# Side-chain preferences of a minibinder against a helix-turn-helix regulator

The binder covers a surface of helices, strands and loops on a helix-turn-helix transcriptional regulator from Hyphomicrobiales. This surface is rich in arginine, with nonpolar footholds supplied by a phenylalanine, valines and prolines. The 73-residue minibinder lies across it mainly through its first helix.

Target sequence: MPELEISLARKQGNLPDSCGLGSAFAVIGGKWKALLLWQIHQAQPCRFGELKRLVPEISEKMLIQHLREMEADGVIHREVFHQVPPRVEYSVTETGADLDYALAPLAEWGKKHQARTEKDKGERKHGDGHSVLAD

Starting binder sequence: SELIRKIVDEFDEKMAIVLERKEVSLERVEEKLKREGASQEEIEAVKEEVRRIMKEKYEALEKGRAAFLEANQ

Structure prediction before any mutation:
């Protein structure tokens, strides 16, 4: 009974992360990384101060940490220019651009959901201070 | 070498970020103090303190970079 064996495996709750969502959220999960990826893709090449102004609620410590993690995950590129004064620029990689494109429909769903929720309740707390309503 | 280049990159990155943090901090401080009704004298005094702190941080990194290069030439 193959269907019964499959059903029993699902009952054990030990499904692998092979569906891809786990891998995707390991890279882009959390409050800030998807927004940072999108902002970098739109504004590239961009500098640290530009990103901090585009996402003012993120702490500088968190922004540094996320940029390093996103570089390590291969979704952004950091370029160092050895000039006086020094300059650092951020851009998306091919992988990062693919990921940003994959996130676009989800971002659109989020905008519609936020607008629907705020219209229905009127006093809904915003998720990150730069909610869809501020756009 | 590759390791030396990587360490110099780290110094240059940190120095660039200090300068950019200074710009953001000056803008943020001015906007906040204007909203709170602070005088121009108060605003400039706080901005000068931000500049002093960031200058110290930048100069410490600059000295560290120079010492590293001297030790590894």
């Amino acid at each position: 009974m193959p269907e019964l064996e499959i059903s029993l495996a699902r009952k054990q709750g030990n499904l692998p992360d092979s569906c891809g969502l786990g891998s995707a959220f390991a890279v882009i999960g959390g409050k800030w990384k998807a927004l940072l990826l999108w902002q970098i893709h739109q504004a590239q090449p961009c500098r640290f101060g530009e990103l901090k102004r585009l996402v003012p609620e993120i702490s500088e410590k968190m922004l540094i940490q996320h940029l390093r993690e996103m570089e390590a995950d291969g979704v952004i590129h950091r370029e160092v220019f050895h000039q006086v004064p020094p300059r650092v620029e951020y851009s998306v990689t091919e992988t990062g651009a693919d990921l940003d494109y994959a996130l676009a429909p989800l971002a659109e769903w989020g905008k519609k959901h936020q607008a629907r929720t705020e219209k229905d309740k009127g006093e809904r707390k915003h998720g990150d201070g730069h909610s869809v309503l501020a756009d | 070498s590759e390791l030396i280049r990587k360490i110099v990159d780290e110094f240059d990155e940190k120095m660039a970020i200090v300068l950019e943090r200074k710009e953001v901090s000056l803008e943020r401080v001015e906007e906040k103090l204007k909203r709170e009704g602070a005088s121009q004298e108060e605003i400039e005094a706080v901005k000068e303190e931000v500049r002093r702190i960031m200058k110290e941080k930048y100069e410490a990194l600059e000295k560290g970079r120079a010492a590293f290069l001297e030790a590894n030439q």

All structures and changes in binding described here are predicted by computation, not measured. Each variant is made from the running best and compared with it, and its mutations, always in the binder, are carried forward only where stated.

## Along the contact face of helix 1

With D9T, early in helix 1, the modelled interface improves. The original aspartate rests against the target's loop residue H82 and hydrogen-bonds to it. Threonine keeps both interactions and also reaches target V80, probably because it offers a methyl group beside its hydroxyl. This variant becomes the running best.

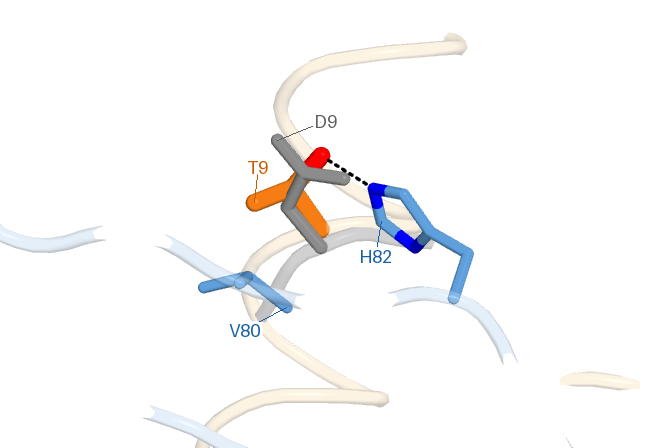
D9T beside target V80 and H82, with the old side chain in gray, the new one in orange and target residues in blue. Dashes in these pictures mark polar contacts in a single prediction; some don't hold up in repeat predictions, and the text doesn't count them.

M15L/R21E, in the middle of the helix, leaves the modelled interface essentially unchanged. Leucine meets target P86 as methionine does. Binder R21 lies against target F48 and forms a salt bridge with target E60, whereas glutamate gives up both interactions and sets a like charge beside E60. The contacts do not explain why this carries no net cost.

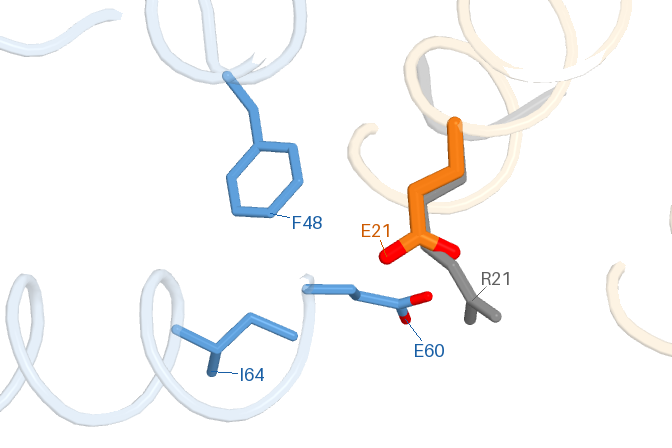
R21E with target F48, E60 and I64.

The modelled interface deteriorates sharply with I17W/V24Y. Tryptophan keeps the isoleucine's contact with target F48 and adds target I64. Two turns along, tyrosine trades the valine's contacts with target G49 and R53 for K52, and elsewhere binder E13 loses its salt bridge to target R68. The larger rings may shift the helix, although neither is tested alone.

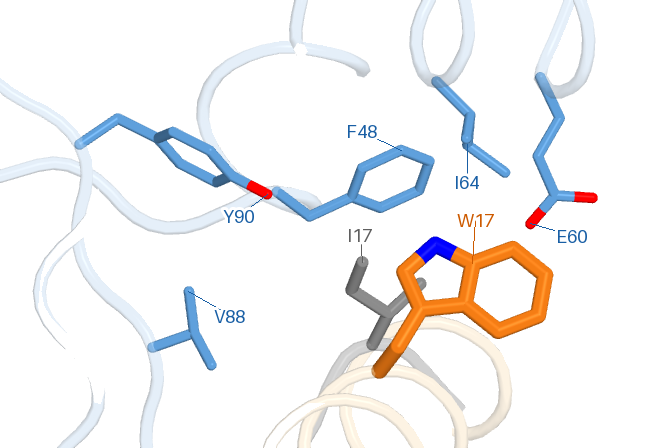
I17W among target F48, E60, I64, V88 and Y90.

E13Y/A16M causes a large deterioration of the modelled interface. In the running best, binder E13 forms salt bridges with target R68 and R78, while binder A16, one turn on, nestles against target P86, R87 and V88. The variant cannot be placed reliably, so its contacts are unknown. Lost charge pairing and crowding at either position are all plausible causes.

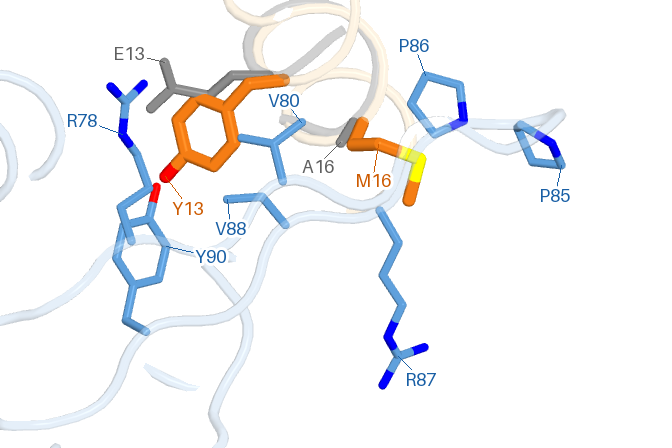
E13Y/A16M laid onto the earlier design's pose, near target R78, V80, P86, R87 and V88.

For M15Y/E20Y, the modelled interface deteriorates severely, and no dependable binding arrangement emerges. Binder M15 ordinarily touches target P86. Binder E20 fits against target R47, F48 and G49, forming a salt bridge with the arginine and a hydrogen bond with the glycine backbone. Tyrosine seems unlikely to reproduce this geometry, but the pair does not separate the two mutations.

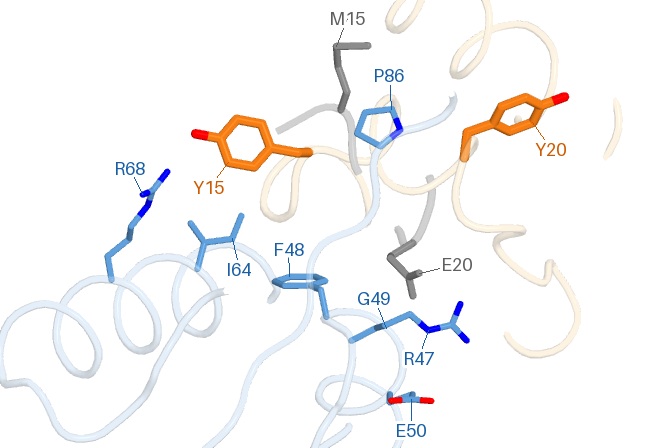
M15Y/E20Y superimposed on the earlier pose, with target R47, F48, G49 and P86.

E20Q alone makes the modelled interface far worse, leaving the binder's position uncertain. Glutamine is nearly the size of glutamate and can still accept a hydrogen bond, but it cannot form a salt bridge with target R47. This isolated change suggests that the negative charge itself matters, perhaps also by strengthening the hydrogen bond to the backbone of target G49.

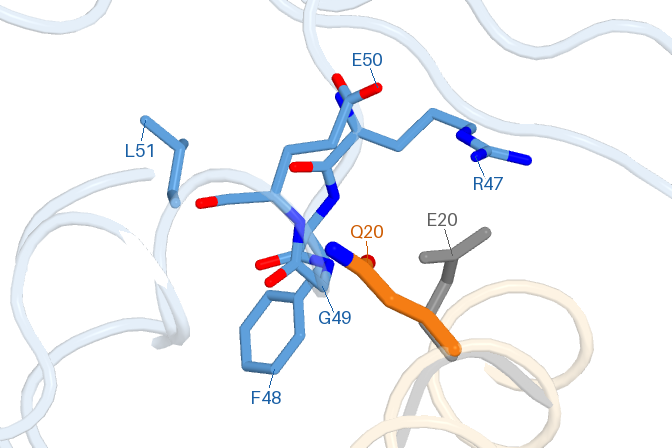
E20Q on the earlier pose, beside target R47, F48 and G49.

## The flanks of the contact face

With E27F, farther along helix 1, the modelled interface deteriorates greatly. Glutamate here pairs with R53 on a target helix, and the phenylalanine variant finds no well-defined placement. The cause could be the missing salt bridge, a bulky nonpolar ring at a charged edge, or both.

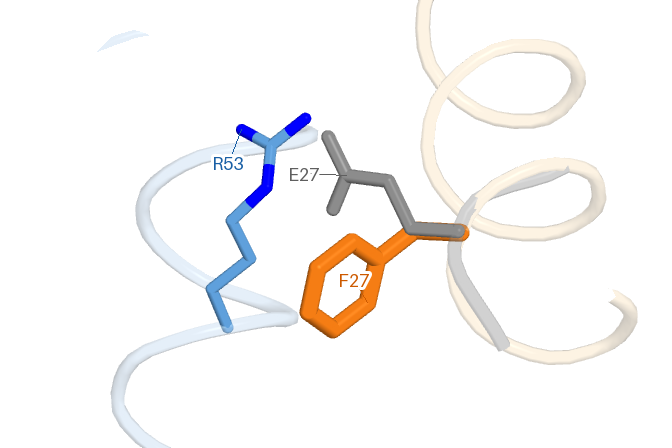
E27F overlaid on the earlier pose, next to target R53.

A steep deterioration of the modelled interface follows D12L/E27Q. Binder D12 hydrogen-bonds to target H82 and sits against both H82 and P86. A leucine side chain cannot make that bond, and glutamine at binder position 27 lacks the charge that pairs with target R53. The predicted complex is too uncertain to interpret, and either loss may contribute.

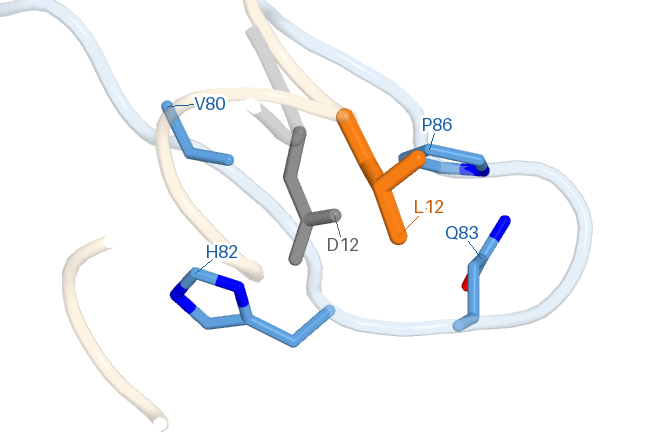
D12L on the earlier pose, with target V80, H82, Q83 and P86.

E31R has no appreciable effect on the modelled interface. The position lies late in helix 1, where neither glutamate nor arginine makes a consistent target contact, which probably explains why reversing the charge is tolerated.

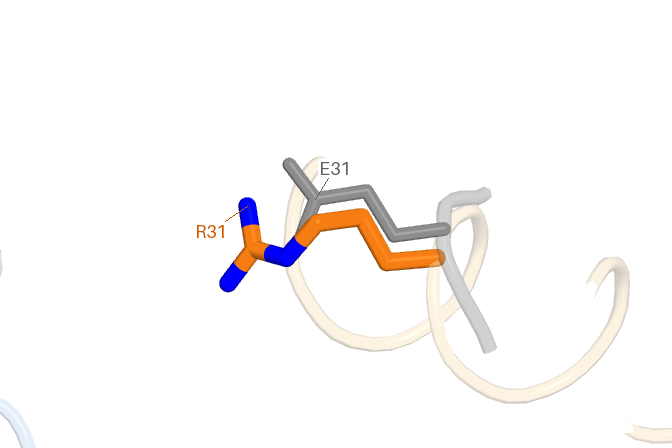
E31R, with no target residue close enough to be drawn.

The modelled interface holds steady with R21L/E27S. Leucine retains the arginine's contacts with target F48 and E60 without the salt bridge, and serine loses the link to target R53. The salt bridge from binder position 27 is therefore dispensable in this setting, so its loss may not fully explain E27F. Alternatively, a benefit from leucine may conceal a cost from serine.

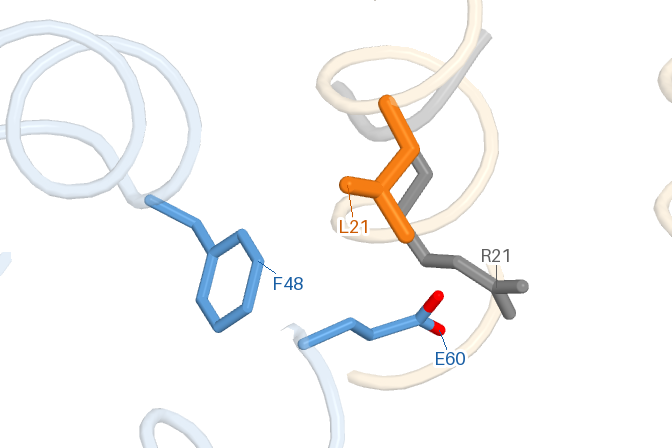
R21L beside target F48 and E60.

Under R21F/Y58G, the modelled interface deteriorates heavily. Phenylalanine touches target E60 but loses the arginine's salt bridge and its contact with target F48. In helix 2, glycine removes a tyrosine that grazes target P85 and P86, and binder A16 also loses contact with P86. The new ring may fit poorly, or glycine may destabilize the second helix and weaken its support for the first.

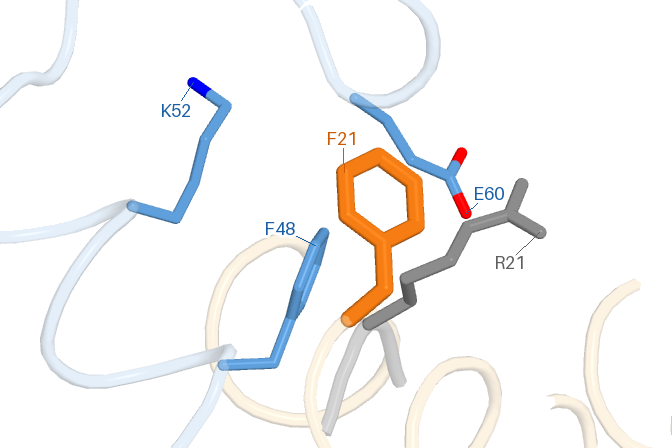
R21F with target F48, K52 and E60.

## The centre of the interface and its charged rim

A16M/E20M brings a large deterioration in the modelled interface, with no trustworthy placement of the binder. One methionine replaces the small alanine against target P86, R87 and V88, and the other removes the carboxylate that engages target R47 and G49. Given E20Q, the latter change could suffice, so this variant says little about the room at binder position 16.

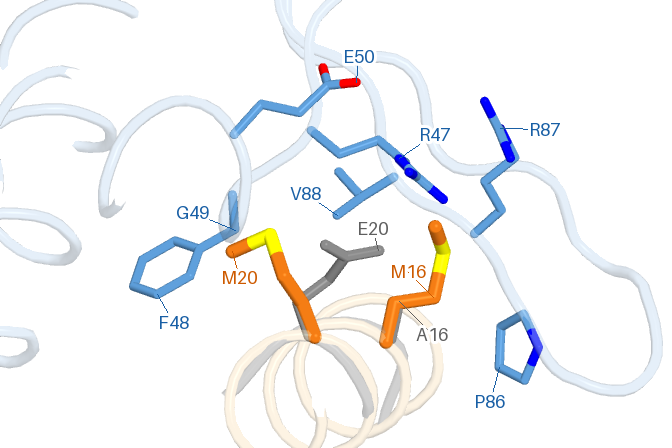
A16M/E20M laid onto the earlier pose, with target R47, G49, P86, R87 and V88.

With R28Q, the modelled interface stays much as it is. At the rim of the site, binder R28 lies near the similarly charged target K52, which the neutral glutamine only brushes. Any repulsion relieved appears small, perhaps because these long side chains can turn toward solvent.

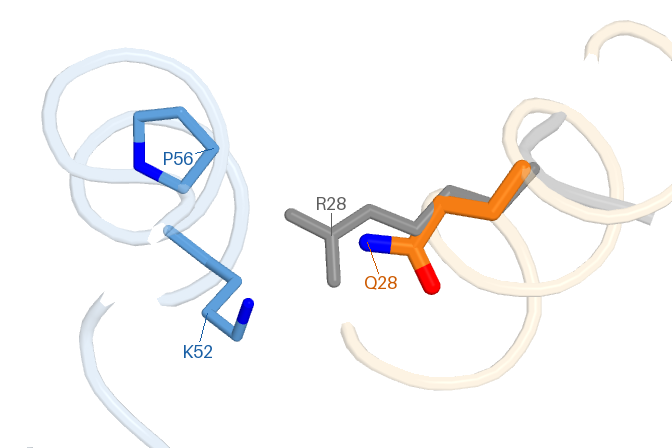
R28Q near target K52 and P56.

R21L/E36K improves the modelled interface and joins D9T in the running best. Leucine again gives up the salt bridge while staying against target F48 and E60, and its compact nonpolar side chain may suit the phenylalanine ring. Binder position 36, toward the end of helix 1, has no persistent target contact before or after. R21L is thus the likelier contributor, but it is never tested alone, and E36K could act through the binder's own fold.

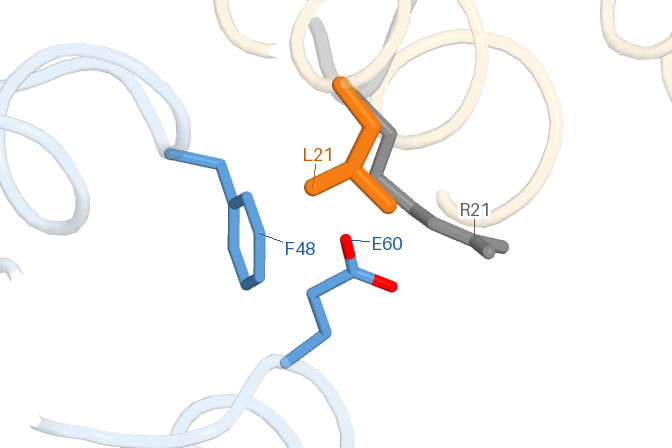
R21L shown with target F48 and E60.

The modelled interface deteriorates drastically with D12Y/E20F. Aromatic rings replace two binder carboxylates, one bonded to target H82 and the other to target R47 and G49, and the binding arrangement becomes unresolved. Because position 20 is sensitive by itself, the effect of D12Y remains unknown.

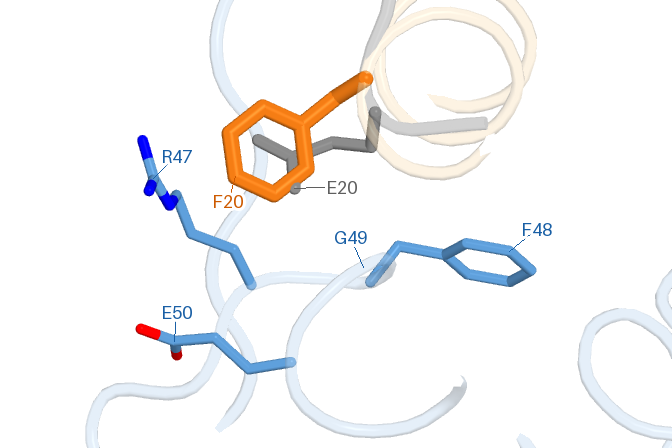
E20F superimposed on the earlier pose, beside target R47, F48, G49 and E50.

For E20L/E23I, the deterioration of the modelled interface is large, and no new contacts can be assigned with confidence. Binder E23 only skims target R53, whereas binder E20 makes a salt bridge and a backbone hydrogen bond that leucine cannot replace. Losing these is the more probable cause, although removing two negative charges near a basic surface may add to it.

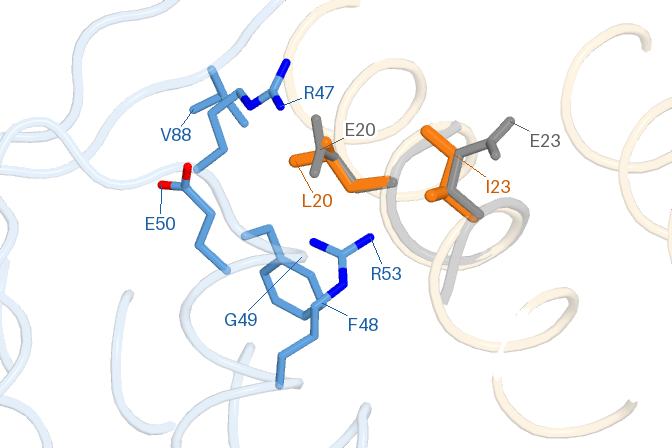
E20L/E23I on the earlier pose, with target R47, F48, G49 and R53.

R28Q, now in the design carrying R21L/E36K, leaves the modelled interface about level. Arginine here touches target K52 despite their like charges, while glutamine makes only glancing contact with target P56. A salt bridge also appears between binder E10 and target R68, but these changes bring no clear net gain, and R28 is retained.

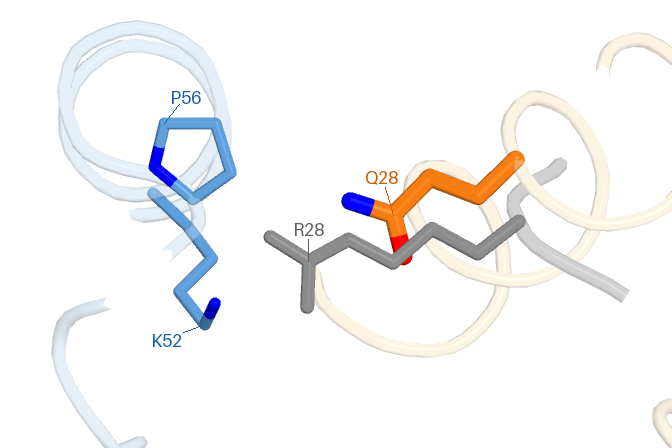
R28Q alongside target K52 and P56.

## The target's strands and adjoining loop

With E13V/E49L, the modelled interface improves, and both mutations enter the running best. Valine gives up the glutamate's salt bridges to target R68 and R78 but lies against R78, V80 and V88 on the target's strands. Binder E10 now pairs with target R78, while binder T9 loses its hydrogen bond to target H82. A small branched side chain plausibly suits this valine patch while a nearby glutamate takes over the charge pairing; the tyrosine in E13Y/A16M may be too large. Binder position 49, in helix 2, makes no regular target contact in either form, though an indirect contribution cannot be excluded.

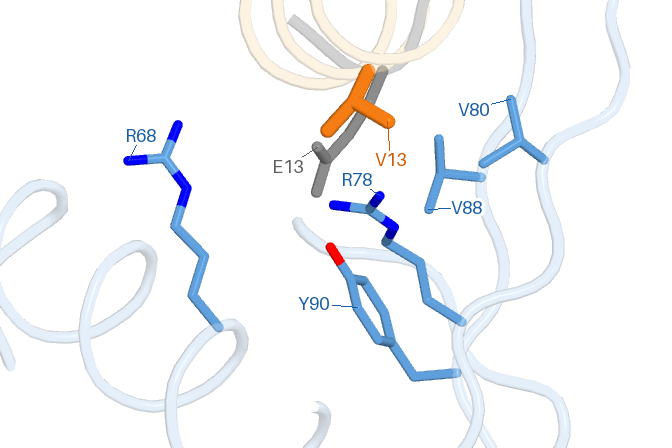
E13V among target R68, R78, V80, V88 and Y90.

L19K/E20L makes the modelled interface deteriorate sharply, leaving no credible placement. Binder L19 normally leans on the target's loop residue P85, where a charged lysine may be less suitable. However, leucine at binder position 20 removes the polar bonds to target R47 and G49, which could account for the result alone.

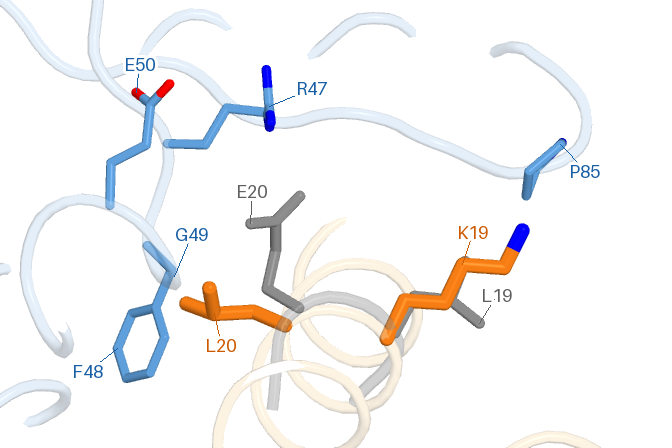
L19K/E20L overlaid on the earlier pose, with target R47, F48, G49 and P85.

## The interface as a whole

The best design in the series carries D9T/E13V/R21L/E36K/E49L, and its modelled interface is greatly improved over that of the starting design.

Final binder sequence: SELIRKIVTEFDVKMAIVLELKEVSLERVEEKLKRKGASQEEIEAVKELVRRIMKEKYEALEKGRAAFLEANQ

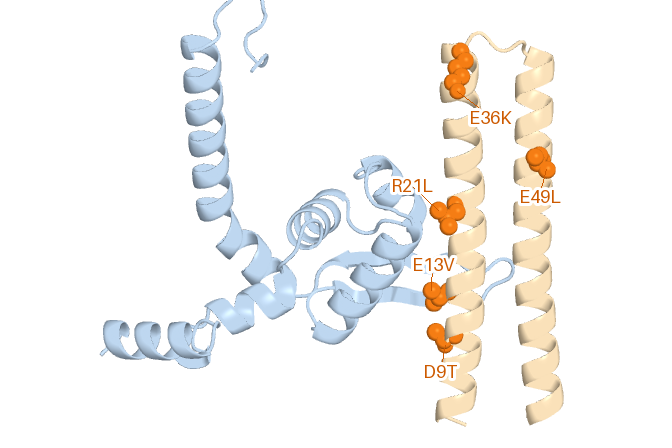
The final complex, with the target in pale blue, the binder in pale orange and side chains that differ from the start as orange spheres.

The predictions favor a helix anchored by glutamate at binder position 20, paired with target R47 and the backbone of target G49. Every variant that replaces it fares far worse, even with glutamine. Around this anchor they favor modestly sized side chains: threonine at 9 against target V80 and H82 and, on the evidence of paired mutations, valine at 13 on the strands and leucine at 21 beside target F48. Binder M15, A16, I17, L19 and V24 complete the nonpolar face.

At the edges, the favored design keeps acidic residues at binder positions 10, 12 and 27, facing target R78, H82 and R53 respectively, although serine at 27 is tolerated alongside R21L. Binder positions 28 and 31 are indifferent to the substitutions tried. The predictions argue chiefly against losing the carboxylate at 20 and against adding aromatic bulk along the contact face, since every variant with a new ring there deteriorates sharply, though only E27F tests such a ring alone.